Designing a minibinder against an integron gene cassette protein

The target is an integron gene cassette protein from Alphaproteobacteria, possibly just one domain of it.

Target sequence: MADYFTQFSCVLDVGTANKAIAALDLFLRLRKEDEASDDPEFSGFALALQDGPGSSVLWFHDDGEGDVEGVIRFVLRLAEDLDLTGLWGFDYANTCSRPRLEAFGGGAHVIDLGARKSIGWISTHEWLTAALNGEDIEAVEALVA

Starting binder: GLVEEIKQAMKEKDFAEAYRLALRYFRRSKKEVKKNGGDKKLRHELQEIYYDLLFAFRRLAAANGLSQRHYSV

The two are predicted to dock like this:
Amino acid sequence: MADYFTQFSCVLDVGTANKAIAALDLFLRLRKEDEASDDPEFSGFALALQDGPGSSVLWFHDDGEGDVEGVIRFVLRLAEDLDLTGLWGFDYANTCSRPRLEAFGGGAHVIDLGARKSIGWISTHEWLTAALNGEDIEAVEALVA
Amino acid sequence: GLVEEIKQAMKEKDFAEAYRLALRYFRRSKKEVKKNGGDKKLRHELQEIYYDLLFAFRRLAAANGLSQRHYSV
């Protein structure tokens, strides 16, 4: 039986300590709501103030079972609530307890905080697949449509 | 059950829905195991399904240039 891991450790500077405190308060509230929900969204990462009280920098990390989509959704919520701007991103790693094909790699996301949207995503598998098979792209569109 | 719902979406070739269900049910199973012990076997089965779908979506996105789907809010 194989175990799969998604792991990351990254930071987001929200500009002021007051905004960082507001972000942490929001995170704790969302995690409490998740406890009662059949559709939890924010339990797959941890959040802390980097360097303790007074910091404007949030530290995101996994506990081995990281949820990249959860981080993105939370950061998009922060961008809206705290009126954040600029580009931000993070990368992540995927591994497995067994040498399964395709289970190893990583990726990265880029978010335009001001536009409140994810503007880019790449994975090692995406890059490698495109590099090896860049000639036959159209057959897969029918599957995804 | 939960696994059968995901498999049904895959049979209907609604792979985006299959992925969304797998993510939702994997998240739920992790919470239940953490909260009350849950069904650890089910959690593992959902983990395998979720990661299989995640990897399949990465291949499909790369081959089609469809990585923009992961960019939308």

All structures and binding effects here are computed, not measured.

Step 1. The binder swaps modeled here are L23->R, A61->I, A62->R and H70->N, and they appear to leave binding about the same. In a shifted pose, R23 pairs with the target's D67 and E69 but sits near its like-charged R73. On helix 3, I61 meets the target's W121 and R62 pairs with its E126 and E135, while N70 in the tail loses histidine's contact with W121. Gains and losses may cancel, and the starting design stays.

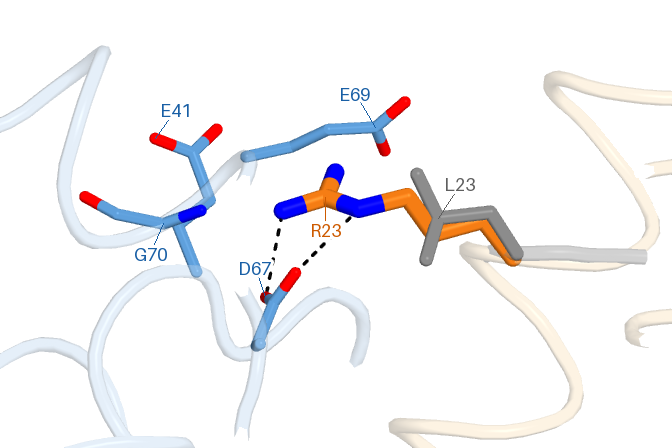
L23->R near target E41, D67, E69 and G70, with the old side chain gray, the new one orange and target residues blue. Each close-up shows one of several predicted models, with close polar atoms joined by dashes; only those that persist from model to model count as bonds in the text.

Step 2. For Y19->F, R27->I, R43->G and N64->G, the predicted consequence is a large loss of binding. No reliable pose emerges. The swaps remove Y19's hydrogen bond to the target's E69 and the salt bridges from R27 and R43 to its D67 and E65. Glycines may also weaken helix 3, so no single cause stands out.

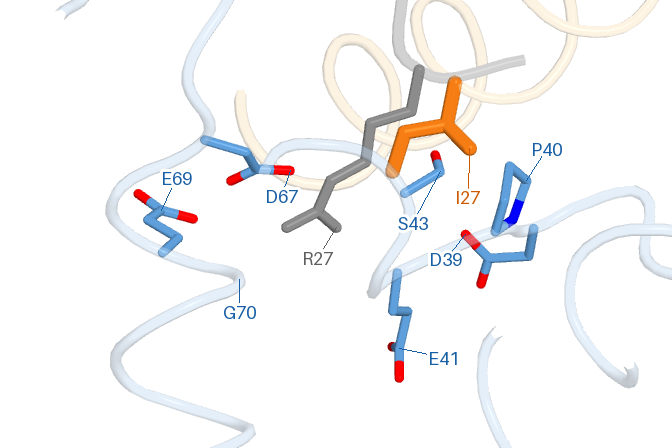
R27->I laid onto the earlier pose, near target P40, E41 and D67.

Step 3. With R27->L and R28->S in place, the binder's hold is expected to loosen sharply. Its placement becomes uncertain. These helix 2 arginines served the target's P40 and D67 (R27) and the backbone of its D38 (R28). Shorter, uncharged side chains probably suit this acidic surface poorly.

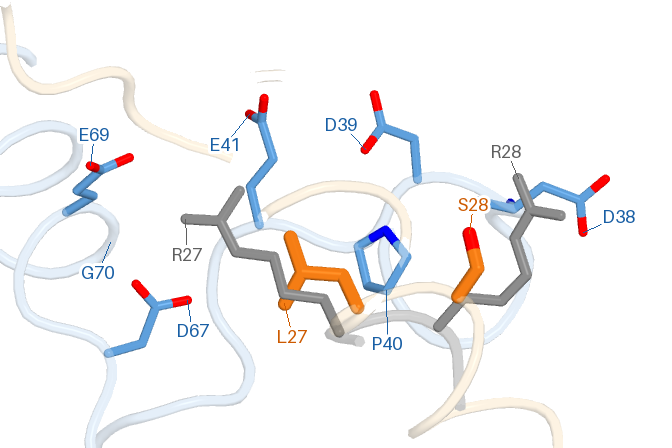
R27->L and R28->S laid onto the earlier pose, near target D38, P40 and D67.

Step 4. Next comes F26->Y on helix 2, which is predicted to enhance binding. Phenylalanine made no steady contact, and tyrosine only grazes the target's E65, too little to explain the gain. A shift in pose may matter more: the binder's R28 gains a salt bridge to target D39 and its K31 settles against target E35, though its K30 loses a hydrogen bond. This becomes the best design so far.

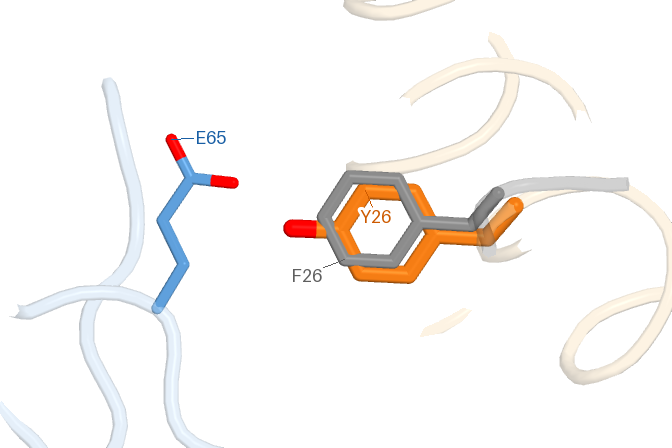
F26->Y beside target E65.

Step 5. The computed result of Y25->F, Y26->F, H44->Q and R58->M is a steep drop in binding. The complex has no dependable pose. Besides undoing the previous swap, this set alters H44, which lay against the target's M1, and removes R58's hydrogen bonds to the target's Y92 and N94, which methionine cannot replace. Any of these could contribute.

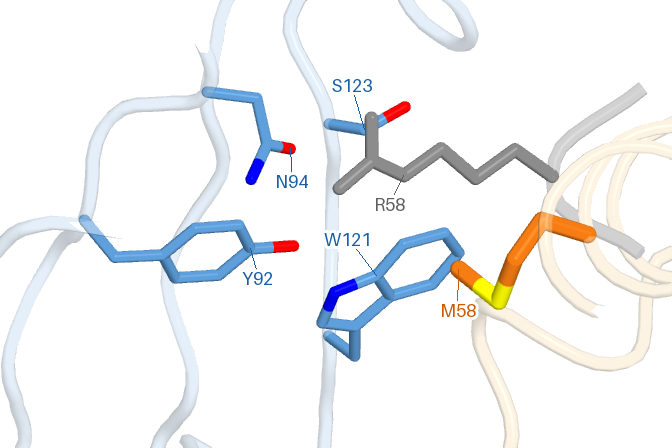
R58->M laid onto the earlier pose, near target Y92, N94, W121 and S123.

Step 6. Given Y26->W and Q47->A, the modeled hold on the target tightens. Where tyrosine hardly reached, tryptophan lies across the target's E65, G66 and D67 and hydrogen-bonds to E65. On helix 3, A47 gives up glutamine's bond to the backbone of target Y4 but still rests against that residue. The pose shifts, and the binder's K30 regains its backbone bond to target E65. The broad indole ring is a plausible contributor, though neither swap is tested alone. Both carry forward in the new best design so far.

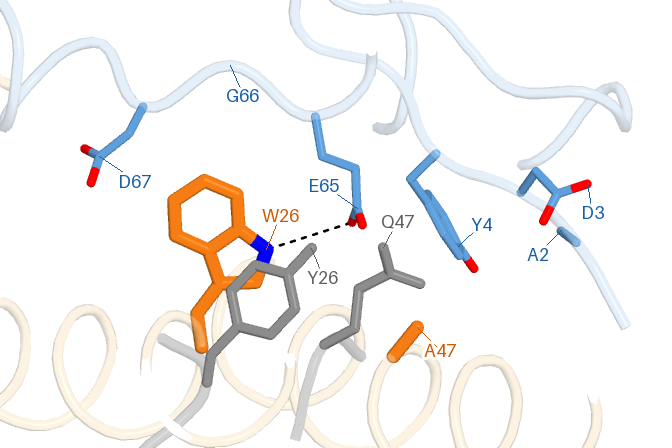
Y26->W and Q47->A with target Y4, E65, G66 and D67.

Step 7. Modeled by itself, A62->R appears to impair binding severely. Alanine had no steady contact, whereas arginine touches the target's E126 and A130 and pairs with its E135. However, the pose moves, costing the binder's W26 its hydrogen bond to target E65 and its K31 the contact with target E35. Here the new salt bridge may come at the expense of helix 2's fit.

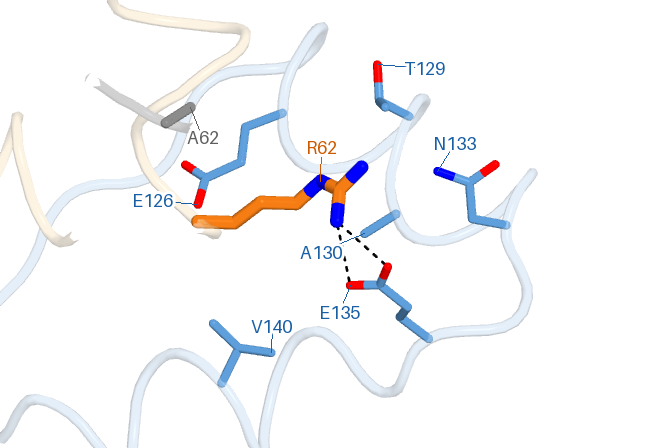
A62->R near target E126, A130 and E135, with the old binder laid onto the new pose.

Step 8. For E48->W, F55->R, Q68->M and V73->L, the prediction is a major loss. No convincing pose is found. On helix 3, E48 bonded to the target's Y4 and R100, and F55 nestled among its Y4, R100, E102 and A103. An arginine there might be repelled by R100. In the tail, Q68 and V73 touched the target's W121 and I72 respectively, so several contacts are at risk together.

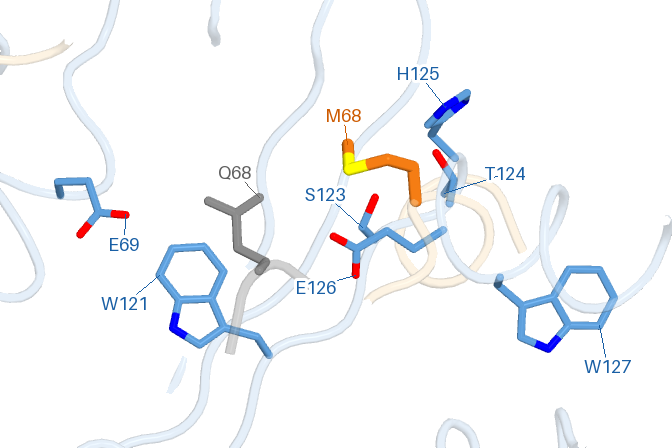
Q68->M laid onto the earlier pose, near target W121 and E126.

Step 9. With only H44->Q, the binder's hold is predicted to weaken greatly. The pose is no longer well defined. Histidine, early in helix 3, leaned on the target's M1 and hydrogen-bonded to its D3. Glutamine can also donate hydrogen bonds, so those contacts don't readily explain the drop.

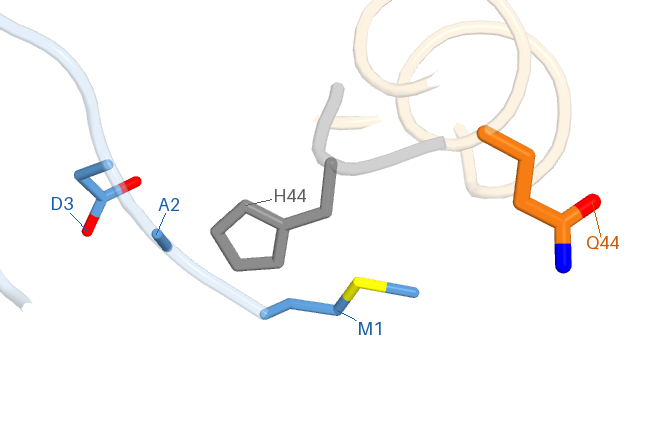
H44->Q laid onto the earlier pose, near target M1, A2 and D3.

Step 10. The swap modeled here is S72->Q, and it appears to damage binding badly. No trustworthy pose remains. This tail serine hydrogen-bonded to the target's E69 while tucked against its W121, and a longer side chain may not fit that spot.

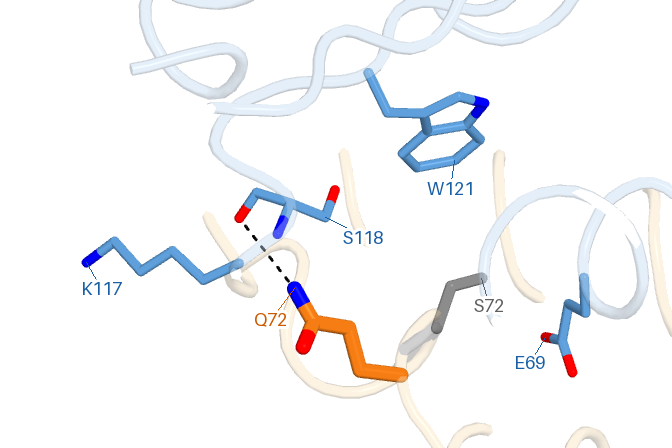
S72->Q near target E69, S118 and W121.

Step 11. The expected effect of H44->Q with E45->K is a large loss of binding. Again the placement is uncertain. The binder's E45 had no steady contact, and reversing its charge does not offset replacing the histidine beside the target's M1 and D3.

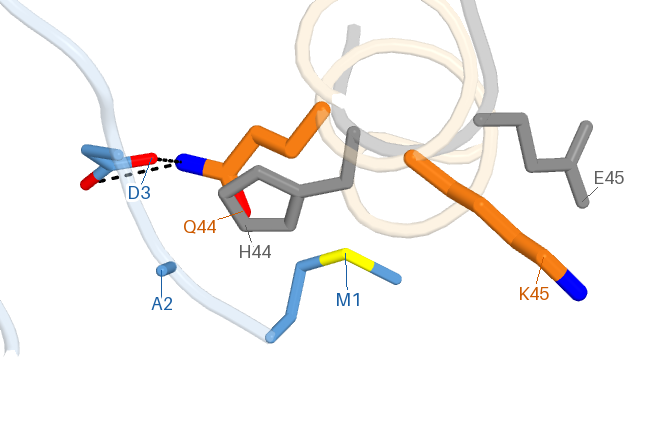
H44->Q and E45->K near target M1, A2 and D3.

Step 12. When H44->Q accompanies A47->Q, the computed hold loosens drastically. Q44 keeps touching the target's M1 and bonds to the backbone of its A2, while Q47 still meets its Y4. But the pose shifts, and the binder's W26 loses its contacts with target E65 and D67, which may account for the decline.

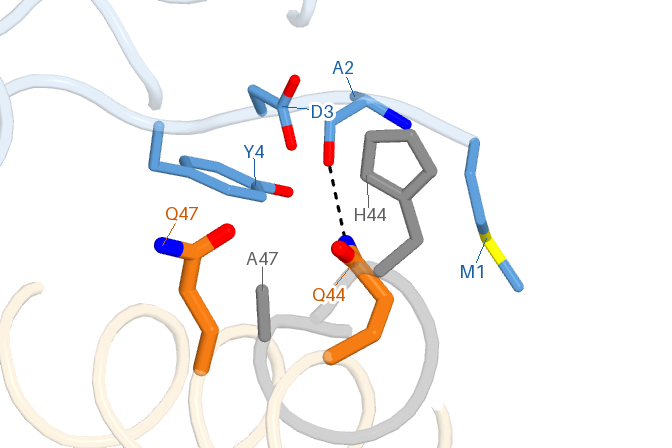
H44->Q and A47->Q near target M1, A2, D3 and Y4.

Step 13. Here the model takes W26->Y with H44->Q, and binding appears much weaker. It cannot settle on a pose. The tryptophan that covered the target's E65 to D67 is gone, but H44->Q did comparable harm alone, so the cost of the smaller ring is unclear.

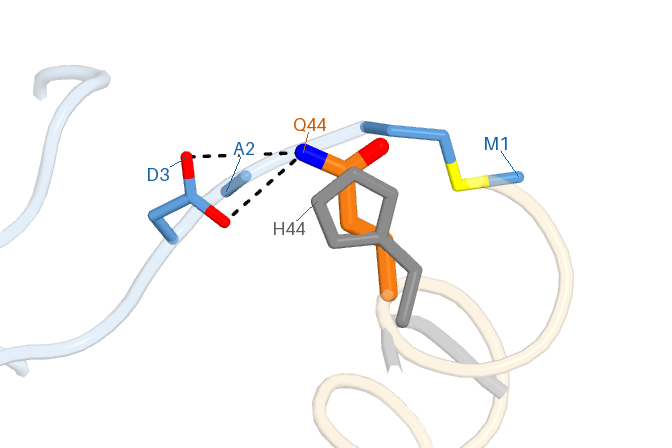
H44->Q near target M1, A2 and D3.

Step 14. For H44->F, E48->A, Y51->W and R59->H, the predicted outcome is a heavy loss. There is no reliable pose. These helix 3 swaps remove H44's hydrogen bond to the target's D3, E48's salt bridge to its R100 and probably R59's to its E102. They also enlarge the ring beside target Y4, and the effects can't be separated.

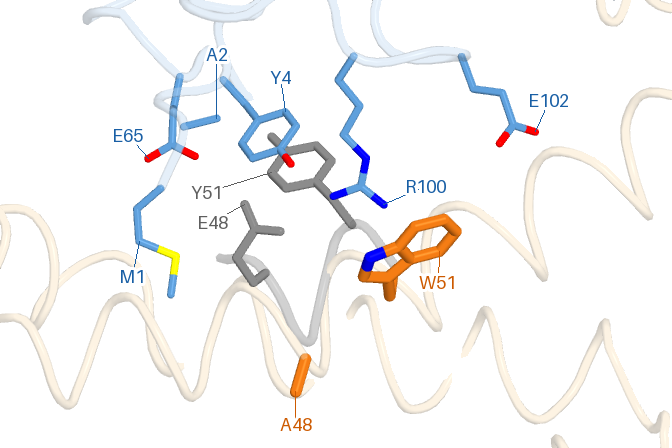
Y51->W and E48->A laid onto the earlier pose, near target Y4, R100 and E102.

Step 15. Provided H44->Q, E45->K, L46->F and A62->R are all present, the binder's hold is predicted to tighten. Q44 keeps histidine's contacts with the target's M1 and D3 and adds its A2, while K45 just brushes M1. R62 rests on target T129 and pairs with target E135, and the binder's V73 gains a backbone bond to target S118. F46, like the leucine before it, has no steady contact.

The contacts don't explain why swaps that did so poorly in steps 7, 9 and 11 help here. F46 might adjust the binder's internal packing, but it is never tested alone. All four carry forward in the new best design so far.

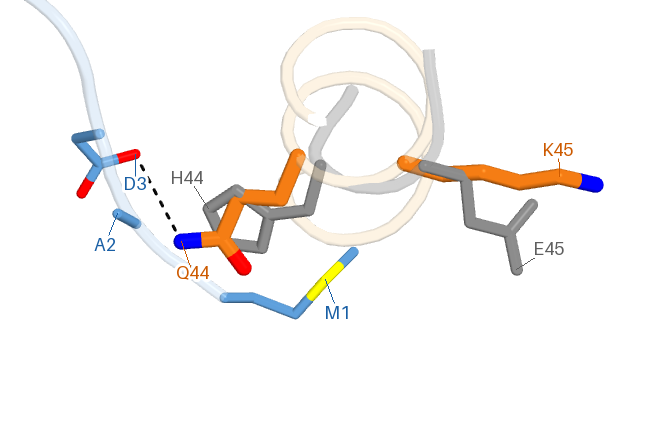
H44->Q and E45->K beside target M1, A2 and D3.

Step 16. What is modeled here is K30->R, and it appears to impair binding. Lysine, on helix 2, lay against the target's E65 and bonded to its backbone. Arginine instead bonds to the backbone of target S43 and forms salt bridges with target D63 and E65. The binder's K34 also ends up near the target's like-charged R31. That repulsion or the lost backbone bond may outweigh the new pairings, and lysine stays.

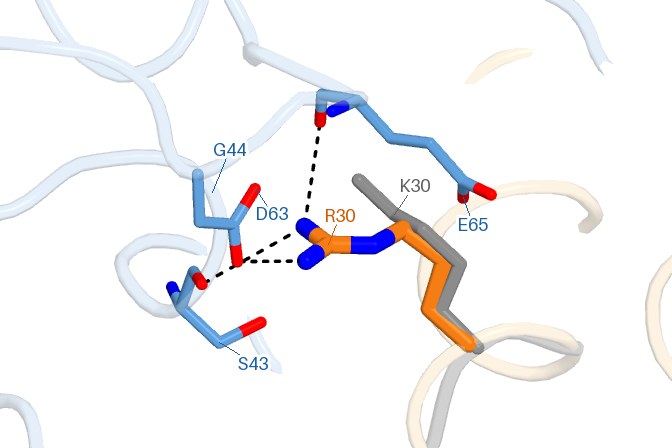
K30->R near target S43, D63 and E65.

The best design overall comes from step 15 and is predicted to bind far better than the start. It carries F26->W, H44->Q, E45->K, L46->F, Q47->A and A62->R.

Final binder: GLVEEIKQAMKEKDFAEAYRLALRYWRRSKKEVKKNGGDKKLRQKFAEIYYDLLFAFRRLARANGLSQRHYSV

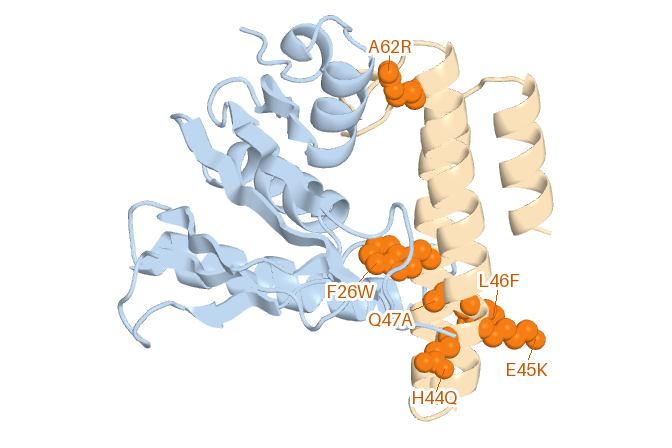
The final complex, with the target pale blue, the binder pale orange and side chains that differ from the start as orange spheres.

The predictions favor a positively charged helix 2 facing the target's acidic loops. The binder's R24 and R27 pair with target D39 and D67, while its R28, K30 and K31 bond to the target's backbone. They also favor a large aromatic with a hydrogen-bond donor at binder position 26, covering target E65 to D67, and they retain Y19, which bonds to target E69.

On helix 3, the favored design sets small A47 and aromatic Y51 against target Y4, and F55 against target R100 to A103. Its R43, R59 and R62 pair with target E65, E102 and E135, and its D52 with target R100. The tail runs along target W121, with a small polar residue preferred at binder position 72.

The predictions argue against stripping out R27 and R28 together, lengthening S72 to glutamine, or replacing K30 with arginine. Q44 and R62 are favored only alongside K45 and F46, so avoid introducing either alone, and judge any new salt bridge by what happens to the rest of the interface.